Biochemist: The target is 30S ribosomal protein S30 from Portibacter: MKIIIESPFTIDEASDQQIREKLHSLEEFKMNITQVFLYFKIDDGEANKVANCEIEIHLPGPVIFASDANKDFMKSFHSAFTKAKRQFLKRKEVLKSN

The starting antibody Fv, numbered sequentially along each chain, is: VH: DVQLQESGPGLVKPSQSLSLTCSVTGYSLNDRGIWNWIRQFPGNKLEWMGYILRFGGTHYNPSLKNRVSITRDTSKNQFFLKLNSVTAEDTARYYCTRDRRGIDYWGQGTLVTVSA VL: DIVMTQSQKFMSTSVGDRVSITCKASQNINGAVAWYQQKPGQSPKLLIYSASNRQTGVPDRFTGSGSGTDFTLTINNMKSEDLADYFCQQYYSDYYTFGAGTKLELK

Computed backbone of the complex, before any changes:
Amino acid sequence: MKIIIESPFTIDEASDQQIREKLHSLEEFKMNITQVFLYFKIDDGEANKVANCEIEIHLPGPVIFASDANKDFMKSFHSAFTKAKRQFLKRKEVLKSN
Amino acid sequence: DVQLQESGPGLVKPSQSLSLTCSVTGYSLNDRGIWNWIRQFPGNKLEWMGYILRFGGTHYNPSLKNRVSITRDTSKNQFFLKLNSVTAEDTARYYCTRDRRGIDYWGQGTLVTVSA
Amino acid sequence: DIVMTQSQKFMSTSVGDRVSITCKASQNINGAVAWYQQKPGQSPKLLIYSASNRQTGVPDRFTGSGSGTDFTLTINNMKSEDLADYFCQQYYSDYYTFGAGTKLELK
Repeated sequence: MKIIIESPFTIDEASDQQIREKLHSLEEFKMNITQVFLYFKIDDGEANKVANCEIEIHLPGPVIFASDANKDFMKSFHSAFTKAKRQFLKRKEVLKSN
Repeated sequence: DVQLQESGPGLVKPSQSLSLTCSVTGYSLNDRGIWNWIRQFPGNKLEWMGYILRFGGTHYNPSLKNRVSITRDTSKNQFFLKLNSVTAEDTARYYCTRDRRGIDYWGQGTLVTVSA
Repeated sequence: DIVMTQSQKFMSTSVGDRVSITCKASQNINGAVAWYQQKPGQSPKLLIYSASNRQTGVPDRFTGSGSGTDFTLTINNMKSEDLADYFCQQYYSDYYTFGAGTKLELK
């Protein structure tokens, strides 16, 4: 599946690989994921810069969206991914009961 | 309304470079989207050439090898195609497009003829 | 390369008919298929994305179906304005590929 990562900062190769591996792990559930968009933003507060990570999982039907923020961009990704996966599995359960 | 408009020379000599501009109105290149170049050959075959993302990341059709490059100028809301070492086989109608959930916006296309 | 095969280059049809245009992918693409309509002298127009999701403004007589490798665009109640070329496209990989197209013609 196609994964699009948009980031205003450089993502090191190791982090990029971890992100892609984690997103690809969703394919095991056979939910016909067509593409995934991952967006990083920097939220600039006076005392703290945080990275916001937004994940869009595209599949037949409505897009699954989740986001979270952290000072560490990889932590923001892992937290957003956990939220997205929860919604993804919930949709799988609804489809199974129909 | 979102509009994409291609511009550039309609005639290019073999072995030279083809350069095109896509001008975008009604939508910002700084917004989300995948910005493509796609060409249509005589006989209607469509070929995706590559795309550029909001922060400048690019992906290219491997069949074009390293002949293609796509760049952007966000201050002018434009993105560009360069195709090197053209031959008559590069004669086609060239489209710039936006893609997010399918390719939902297409330019009008511009015909480029490669001829001596 | 993911090859998208539209086995019918031409299809003859009549106004009011139900028309089905097929497209086969060379591998599983999870429904990452879009369908485009192109009329003479015009740019392609998006009809369907994600195999079955209708683009805004597209009449509900156009439906997309299929998964895995076999995909279908169906036109219910064919109208004269639907005479065009129809292309499928995969966006599952980073390298988009198109079918060769199917031209709808009047009988």

Structural biologist: All structures and outcomes here are computed predictions, with no experiment to confirm them.

Biochemist: The first candidate carries VL S93H and D94E in CDR-L3, where both original residues graze the target's K2. What happens?

Structural biologist: Predicted binding is essentially unchanged, so the starting design remains the parent. Both replacements also just brush K2, probably too peripherally to matter.

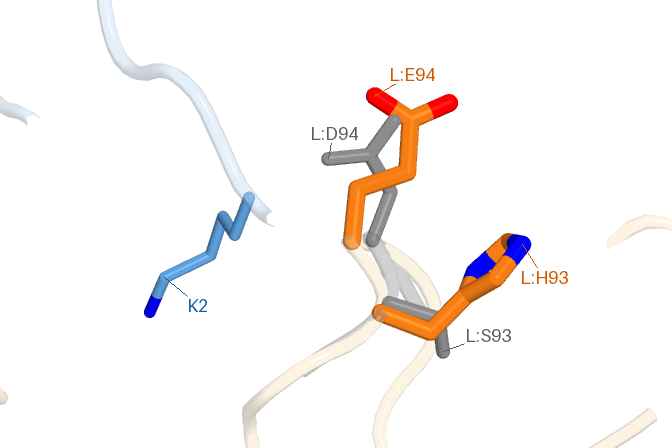
VL S93H and D94E near K2, with old side chains gray, new ones orange and target residues blue. Throughout, dashed lines are the polar contacts of just the one model drawn; a bond that most other predictions lack is treated as absent in the text.

Biochemist: And VH R100Y? This CDR-H3 arginine forms a salt bridge with the target's E56 and a backbone hydrogen bond to Q35.

Structural biologist: The modelled interface holds level, and the parent stays. Tyrosine keeps the Q35 bond, hydrogen-bonds to E56 and rests against the target's F37 and H58. Aromatic packing may offset the lost charge pair.

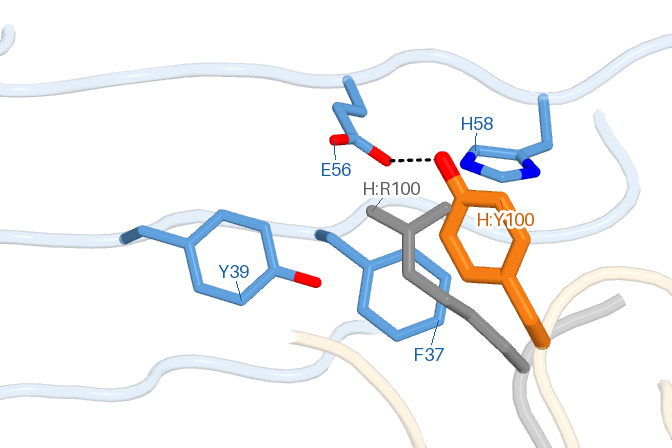
VH R100Y with the target's F37, Y39, E56 and H58.

Biochemist: What about VH R100L with R32Y? In CDR-H1, R32 lies against the target's Y39 and pairs with E54 and E56, though near the like-charged K41.

Structural biologist: That candidate badly underperforms in silico and is dropped. It has no reliable placement on the target. Removing both positive partners of this acidic patch may be responsible.

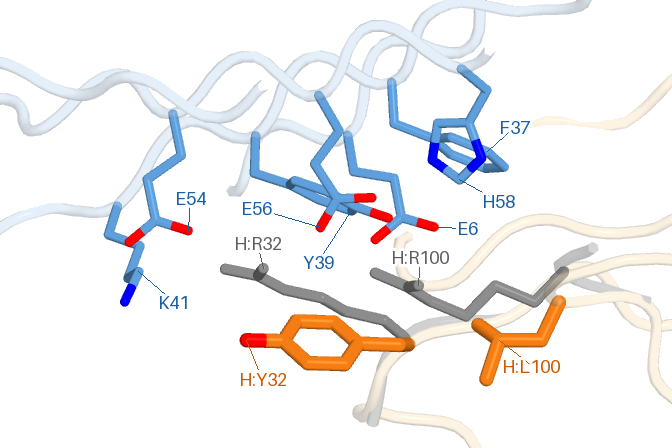
VH R32Y and R100L, overlaid on the parent's pose, near the target's Y39, E54 and E56.

Biochemist: Next come VL Y91I and D94T. Y91 leans on the target's Q35, while D94 skims K2.

Structural biologist: They are predicted to diminish binding, so neither is kept. Both new residues make only glancing contacts, and VH loses packing against the target's I4 and H58. Isoleucine may lack the ring's reach, though the mutations aren't tested separately.

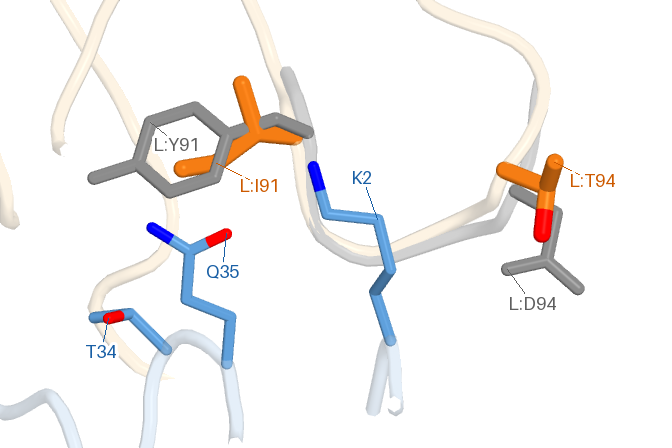
VL Y91I and D94T with the target's K2, T34 and Q35.

Biochemist: Suppose VH R32K, at the acidic patch, joins R54I? In CDR-H2, R54 lies against the target's E6 in a salt bridge.

Structural biologist: The modelled interface improves, making this the parent. K32 retains Y39 and both salt bridges without the close approach to K41. I54 nestles against E6 and Y39, and both it and VH F55 gain backbone hydrogen bonds to E6. Less repulsion, a closer loop fit or both could explain the gain.

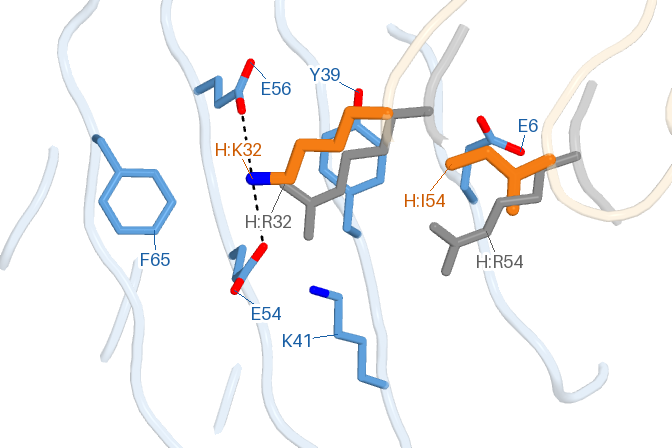
VH R32K and R54I with the target's E6, Y39, K41, E54 and E56.

Biochemist: How does VH R100Y fare now, alongside VL S50A? R100 still pairs with the target's E56, and S50 in CDR-L2 brushes T34, L59 and P60.

Structural biologist: No real change in affinity is expected, and the parent stands. Tyrosine again exchanges the salt bridge for packing and hydrogen bonds, apparently an even trade. Alanine stays as marginal as serine.

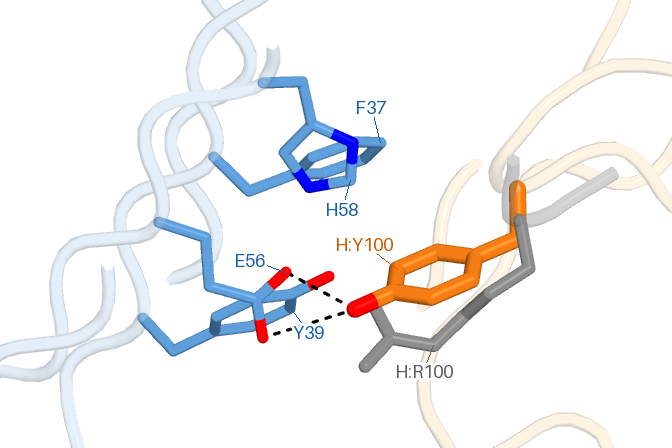
VH R100Y beside the target's F37, Y39, E56 and H58.

Biochemist: Then VH K32E and F55L? K32 bridges the target's E54 and E56, while F55 covers E6, S7 and P8.

Structural biologist: These are expected to reduce affinity sharply and are discarded. No dependable pose emerges. Glutamate facing two target glutamates probably causes repulsion, although leucine could contribute.

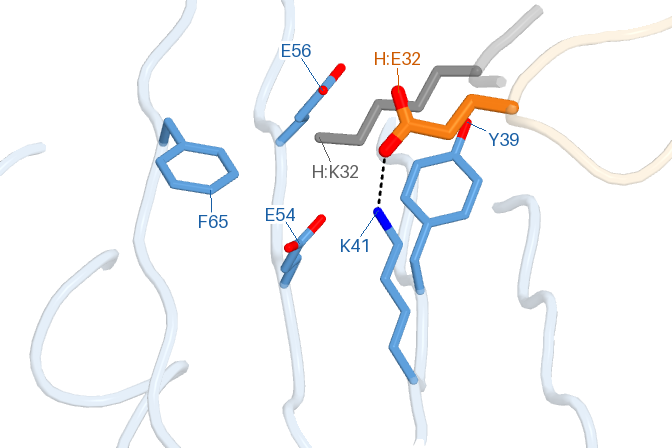
VH K32E with the target's Y39, K41, E54 and E56.

Biochemist: Take VL S50R with D94N. The serine lightly meets the target's T34, L59 and P60, and the aspartate grazes K2.

Structural biologist: The modelled interface deteriorates severely, so we keep the parent. N94 remains peripheral. R50 hydrogen-bonds to the target's L59 and G61 backbone, but VL N53 loses its hold on L59 and P60, and VH R101 loses V63. The bulky arginine may displace more useful contacts than it adds.

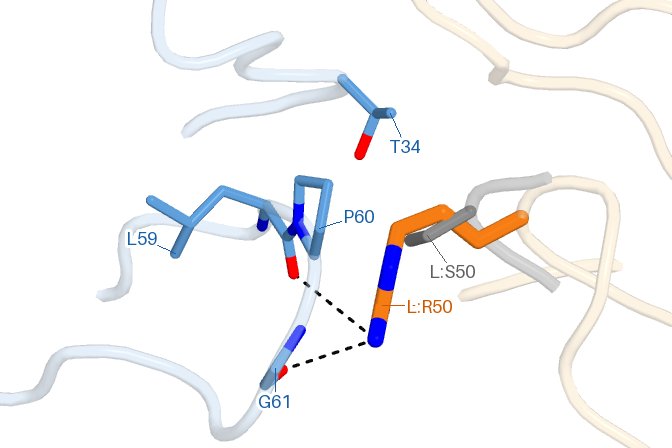
VL S50R with the target's T34, L59, P60 and G61.

Biochemist: What of VL N53D alone? This CDR-L2 asparagine sits against the target's P60 and hydrogen-bonds to the L59 and G61 backbone.

Structural biologist: It is predicted to bind more tightly and becomes the parent. Aspartate keeps P60 and the G61 bond, while VH R101 takes over bonding to L59. VH R100 gains hydrogen bonds to Q35 and Y39. Carboxylates accept bonds well from backbone amides, and this one may help settle the neighboring CDR-H3.

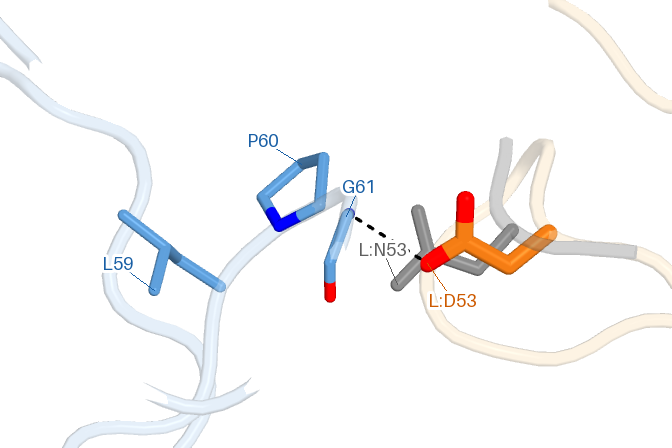
VL N53D with the target's L59, P60 and G61.

Biochemist: Now consider VH K32L and L53H. K32 has its two salt bridges, and L53 contacts the target's I4 and E6.

Structural biologist: Predicted binding is far weaker, and neither carries forward. The complex has no trustworthy arrangement. Leucine cannot pair with glutamates, and histidine puts polarity beside I4, so either could be responsible.

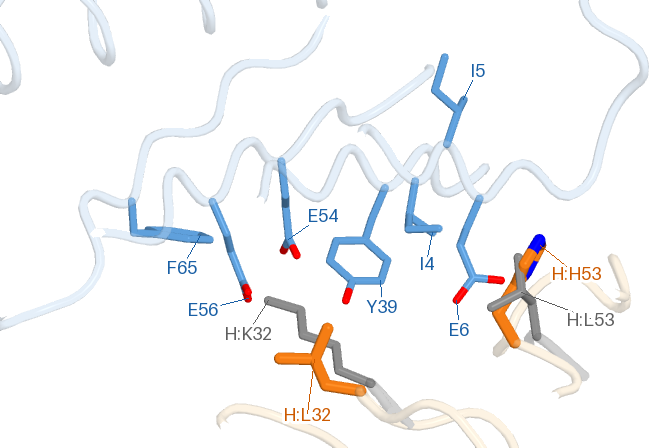
VH K32L and L53H, overlaid on the parent's pose, near the target's I4, E6, E54 and E56.

Biochemist: And VL S50T with Y96S? S50 skims the target's T34, L59 and P60, while Y96 hydrogen-bonds to K2.

Structural biologist: The candidate ties with the parent in silico and doesn't replace it. Threonine settles against L59 and P60, and S96 makes no lasting contact. Either the K2 bond matters little or the added packing compensates.

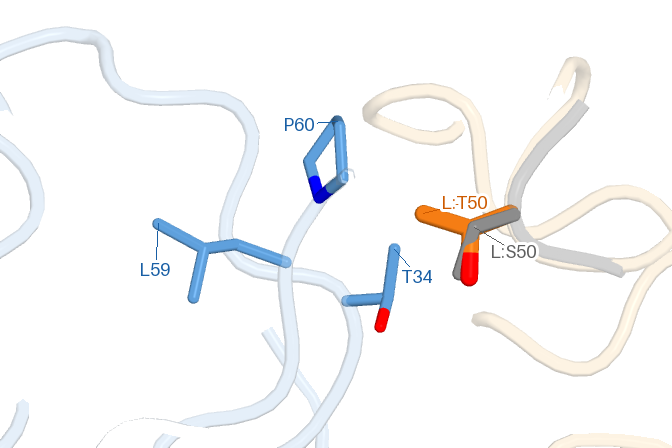
VL S50T with the target's T34, L59 and P60.

Biochemist: In CDR-L1, what about VL N30V and A32Y? N30 touches the target's N32 and hydrogen-bonds to the I33 backbone, while A32 abuts T34.

Structural biologist: They are predicted to diminish binding drastically and are set aside. No convincing pose results. Valine's side chain cannot hydrogen-bond, and tyrosine may not fit where alanine does.

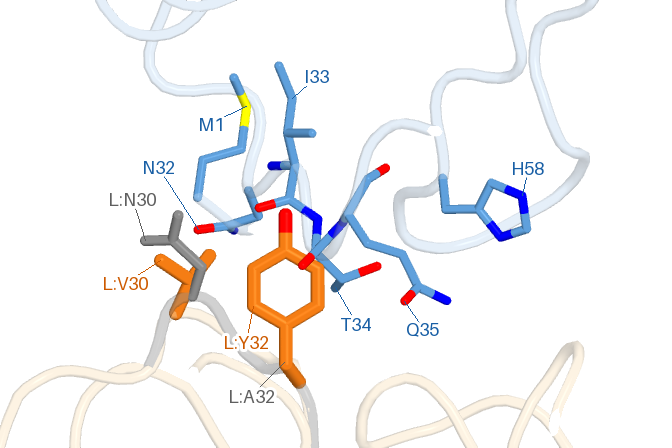
VL N30V and A32Y, overlaid on the parent's pose, near the target's N32, I33 and T34.

Biochemist: How about VH F55I and R101K? F55 covers the target's E6 through P8. R101 lies against H58 and V63 and bonds to the L59 and G61 backbone.

Structural biologist: Expected affinity stays about the same, as does the parent. Isoleucine preserves phenylalanine's contacts, suggesting the ring is optional. Lysine retains only H58, and the contacts don't explain why that loss is tolerated.

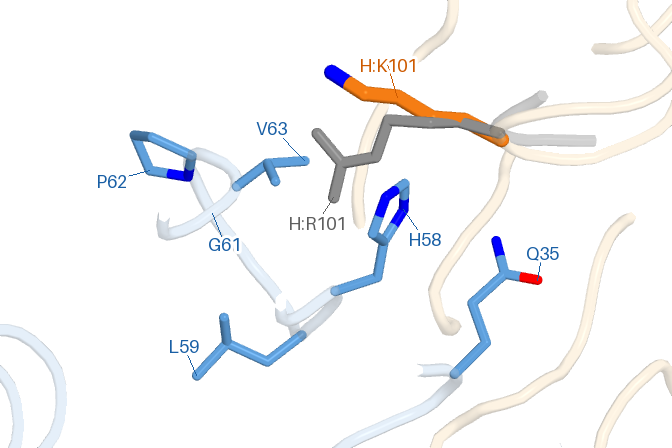
VH R101K with the target's H58, L59, G61 and V63.

Biochemist: What follows from VH K32Y with VL Y92I? K32 pairs with the target's E54 and E56, while Y92 rests on M1 and hydrogen-bonds to its backbone.

Structural biologist: This candidate is predicted to bind more weakly, so it isn't kept. Y32 retains Y39 and hydrogen-bonds to K41 and E54, but forms no salt bridges. I92 leaves M1 for T34. Either loss could account for the decline.

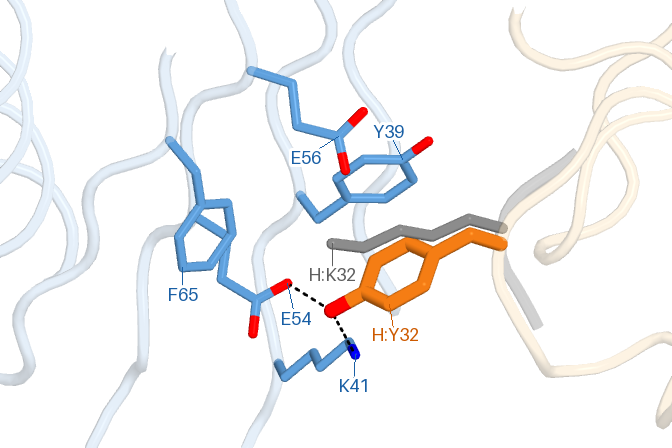
VH K32Y with the target's Y39, K41, E54 and E56.

Biochemist: And VH L53F with R101G? L53 meets the target's I4 and E6, and R101 reaches from H58 to V63.

Structural biologist: The pair falls far below the parent in silico and is dropped. Phenylalanine keeps leucine's contacts, but glycine offers just a backbone bond to Q35, and VH R100 loses its Q35 and Y39 bonds. Since lysine seems tolerated at 101, losing the long, positive side chain is the likelier cause.

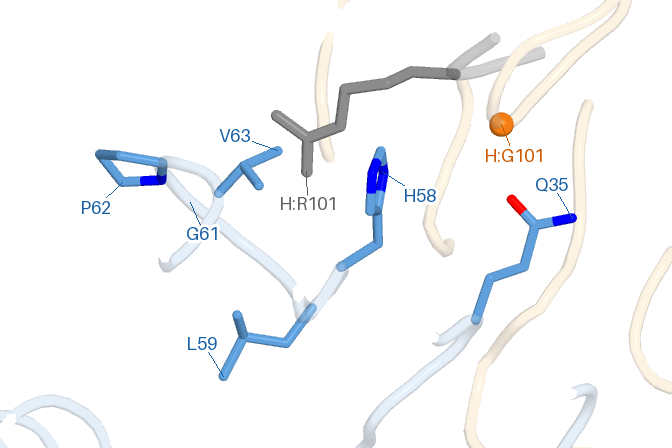
VH R101G with the target's Q35, H58, L59, G61 and V63.

Biochemist: What do VH D99E and VL G31A do? D99 has no persistent target contact, and G31 grazes the target's T34.

Structural biologist: Together they are expected to enhance affinity, and this becomes the parent. E99 just reaches Q35, while A31 tucks against the target's N32 and P60. The added methyl plausibly fills a gap and steadies CDR-L1, though its contribution isn't isolated.

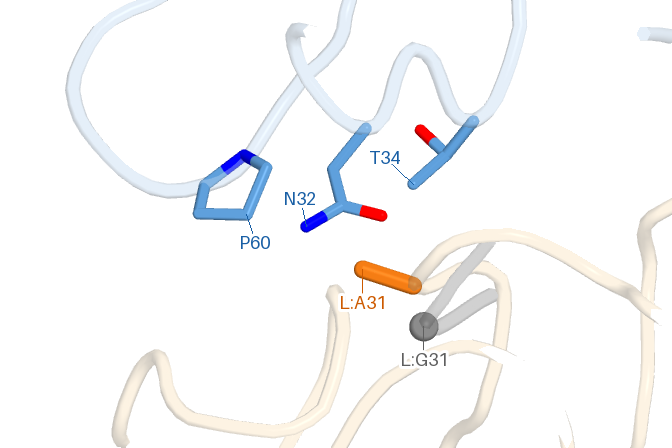
VL G31A with the target's N32, T34 and P60.

Biochemist: And VH I54T? The isoleucine touches the target's E6 and Y39, with a backbone hydrogen bond to E6.

Structural biologist: The modelled interface is comparable, so isoleucine stays. Threonine keeps the backbone bond and adds a side-chain bond to E6, which may balance the lost packing.

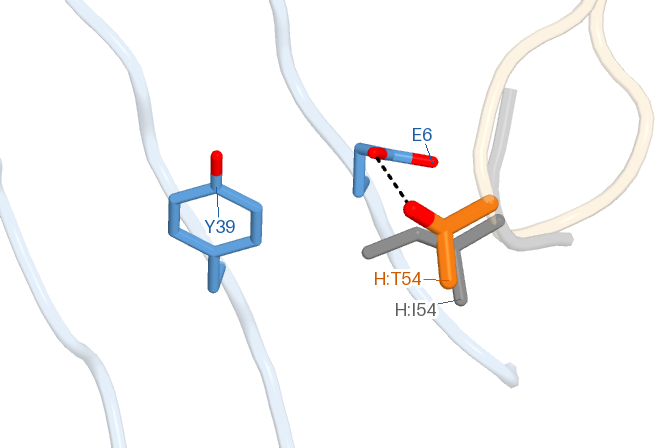
VH I54T with the target's E6 and Y39.

Biochemist: Which design comes out best overall?

Structural biologist: The one with VH R32K, R54I and D99E plus VL G31A and N53D. It has a confidently modelled interface and is predicted to bind far more tightly than the start: VH: DVQLQESGPGLVKPSQSLSLTCSVTGYSLNDKGIWNWIRQFPGNKLEWMGYILIFGGTHYNPSLKNRVSITRDTSKNQFFLKLNSVTAEDTARYYCTRERRGIDYWGQGTLVTVSA VL: DIVMTQSQKFMSTSVGDRVSITCKASQNINAAVAWYQQKPGQSPKLLIYSASDRQTGVPDRFTGSGSGTDFTLTINNMKSEDLADYFCQQYYSDYYTFGAGTKLELK

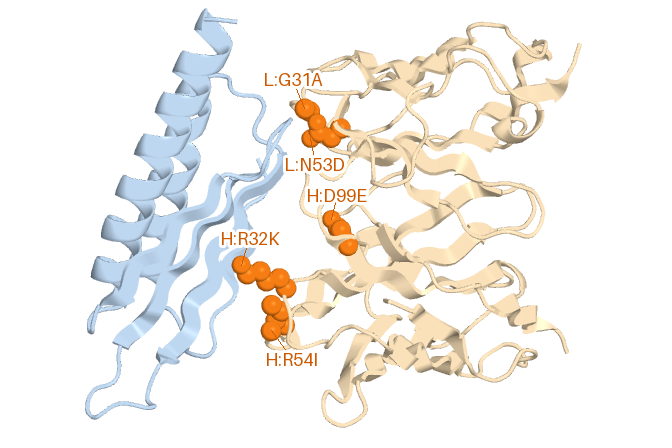
The final complex, with the target pale blue, the binder pale orange and side chains differing from the start as orange spheres.

Biochemist: So what does this target want from a binder?

Structural biologist: The predictions favor a positive residue at VH 32, such as lysine, facing the target's E54 and E56, supported by arginine or tyrosine at VH 100. Along the target's I4 through P8, they favor hydrophobic residues at VH 53 and 55, with isoleucine or threonine at 54 bonding through its backbone to E6. The target's H58 to V63 stretch suits a long, positive residue at VH 101 and aspartate at VL 53.

Around the target's N32 to T34, they favor asparagine at VL 30 and alanines at 31 and 32, with tyrosines at VL 91 and 92 meeting Q35 and M1. Although the evidence comes from paired mutations, they argue against an acidic or neutral VH 32, glycine at VH 101, and bulky side chains at VL 32 or 50.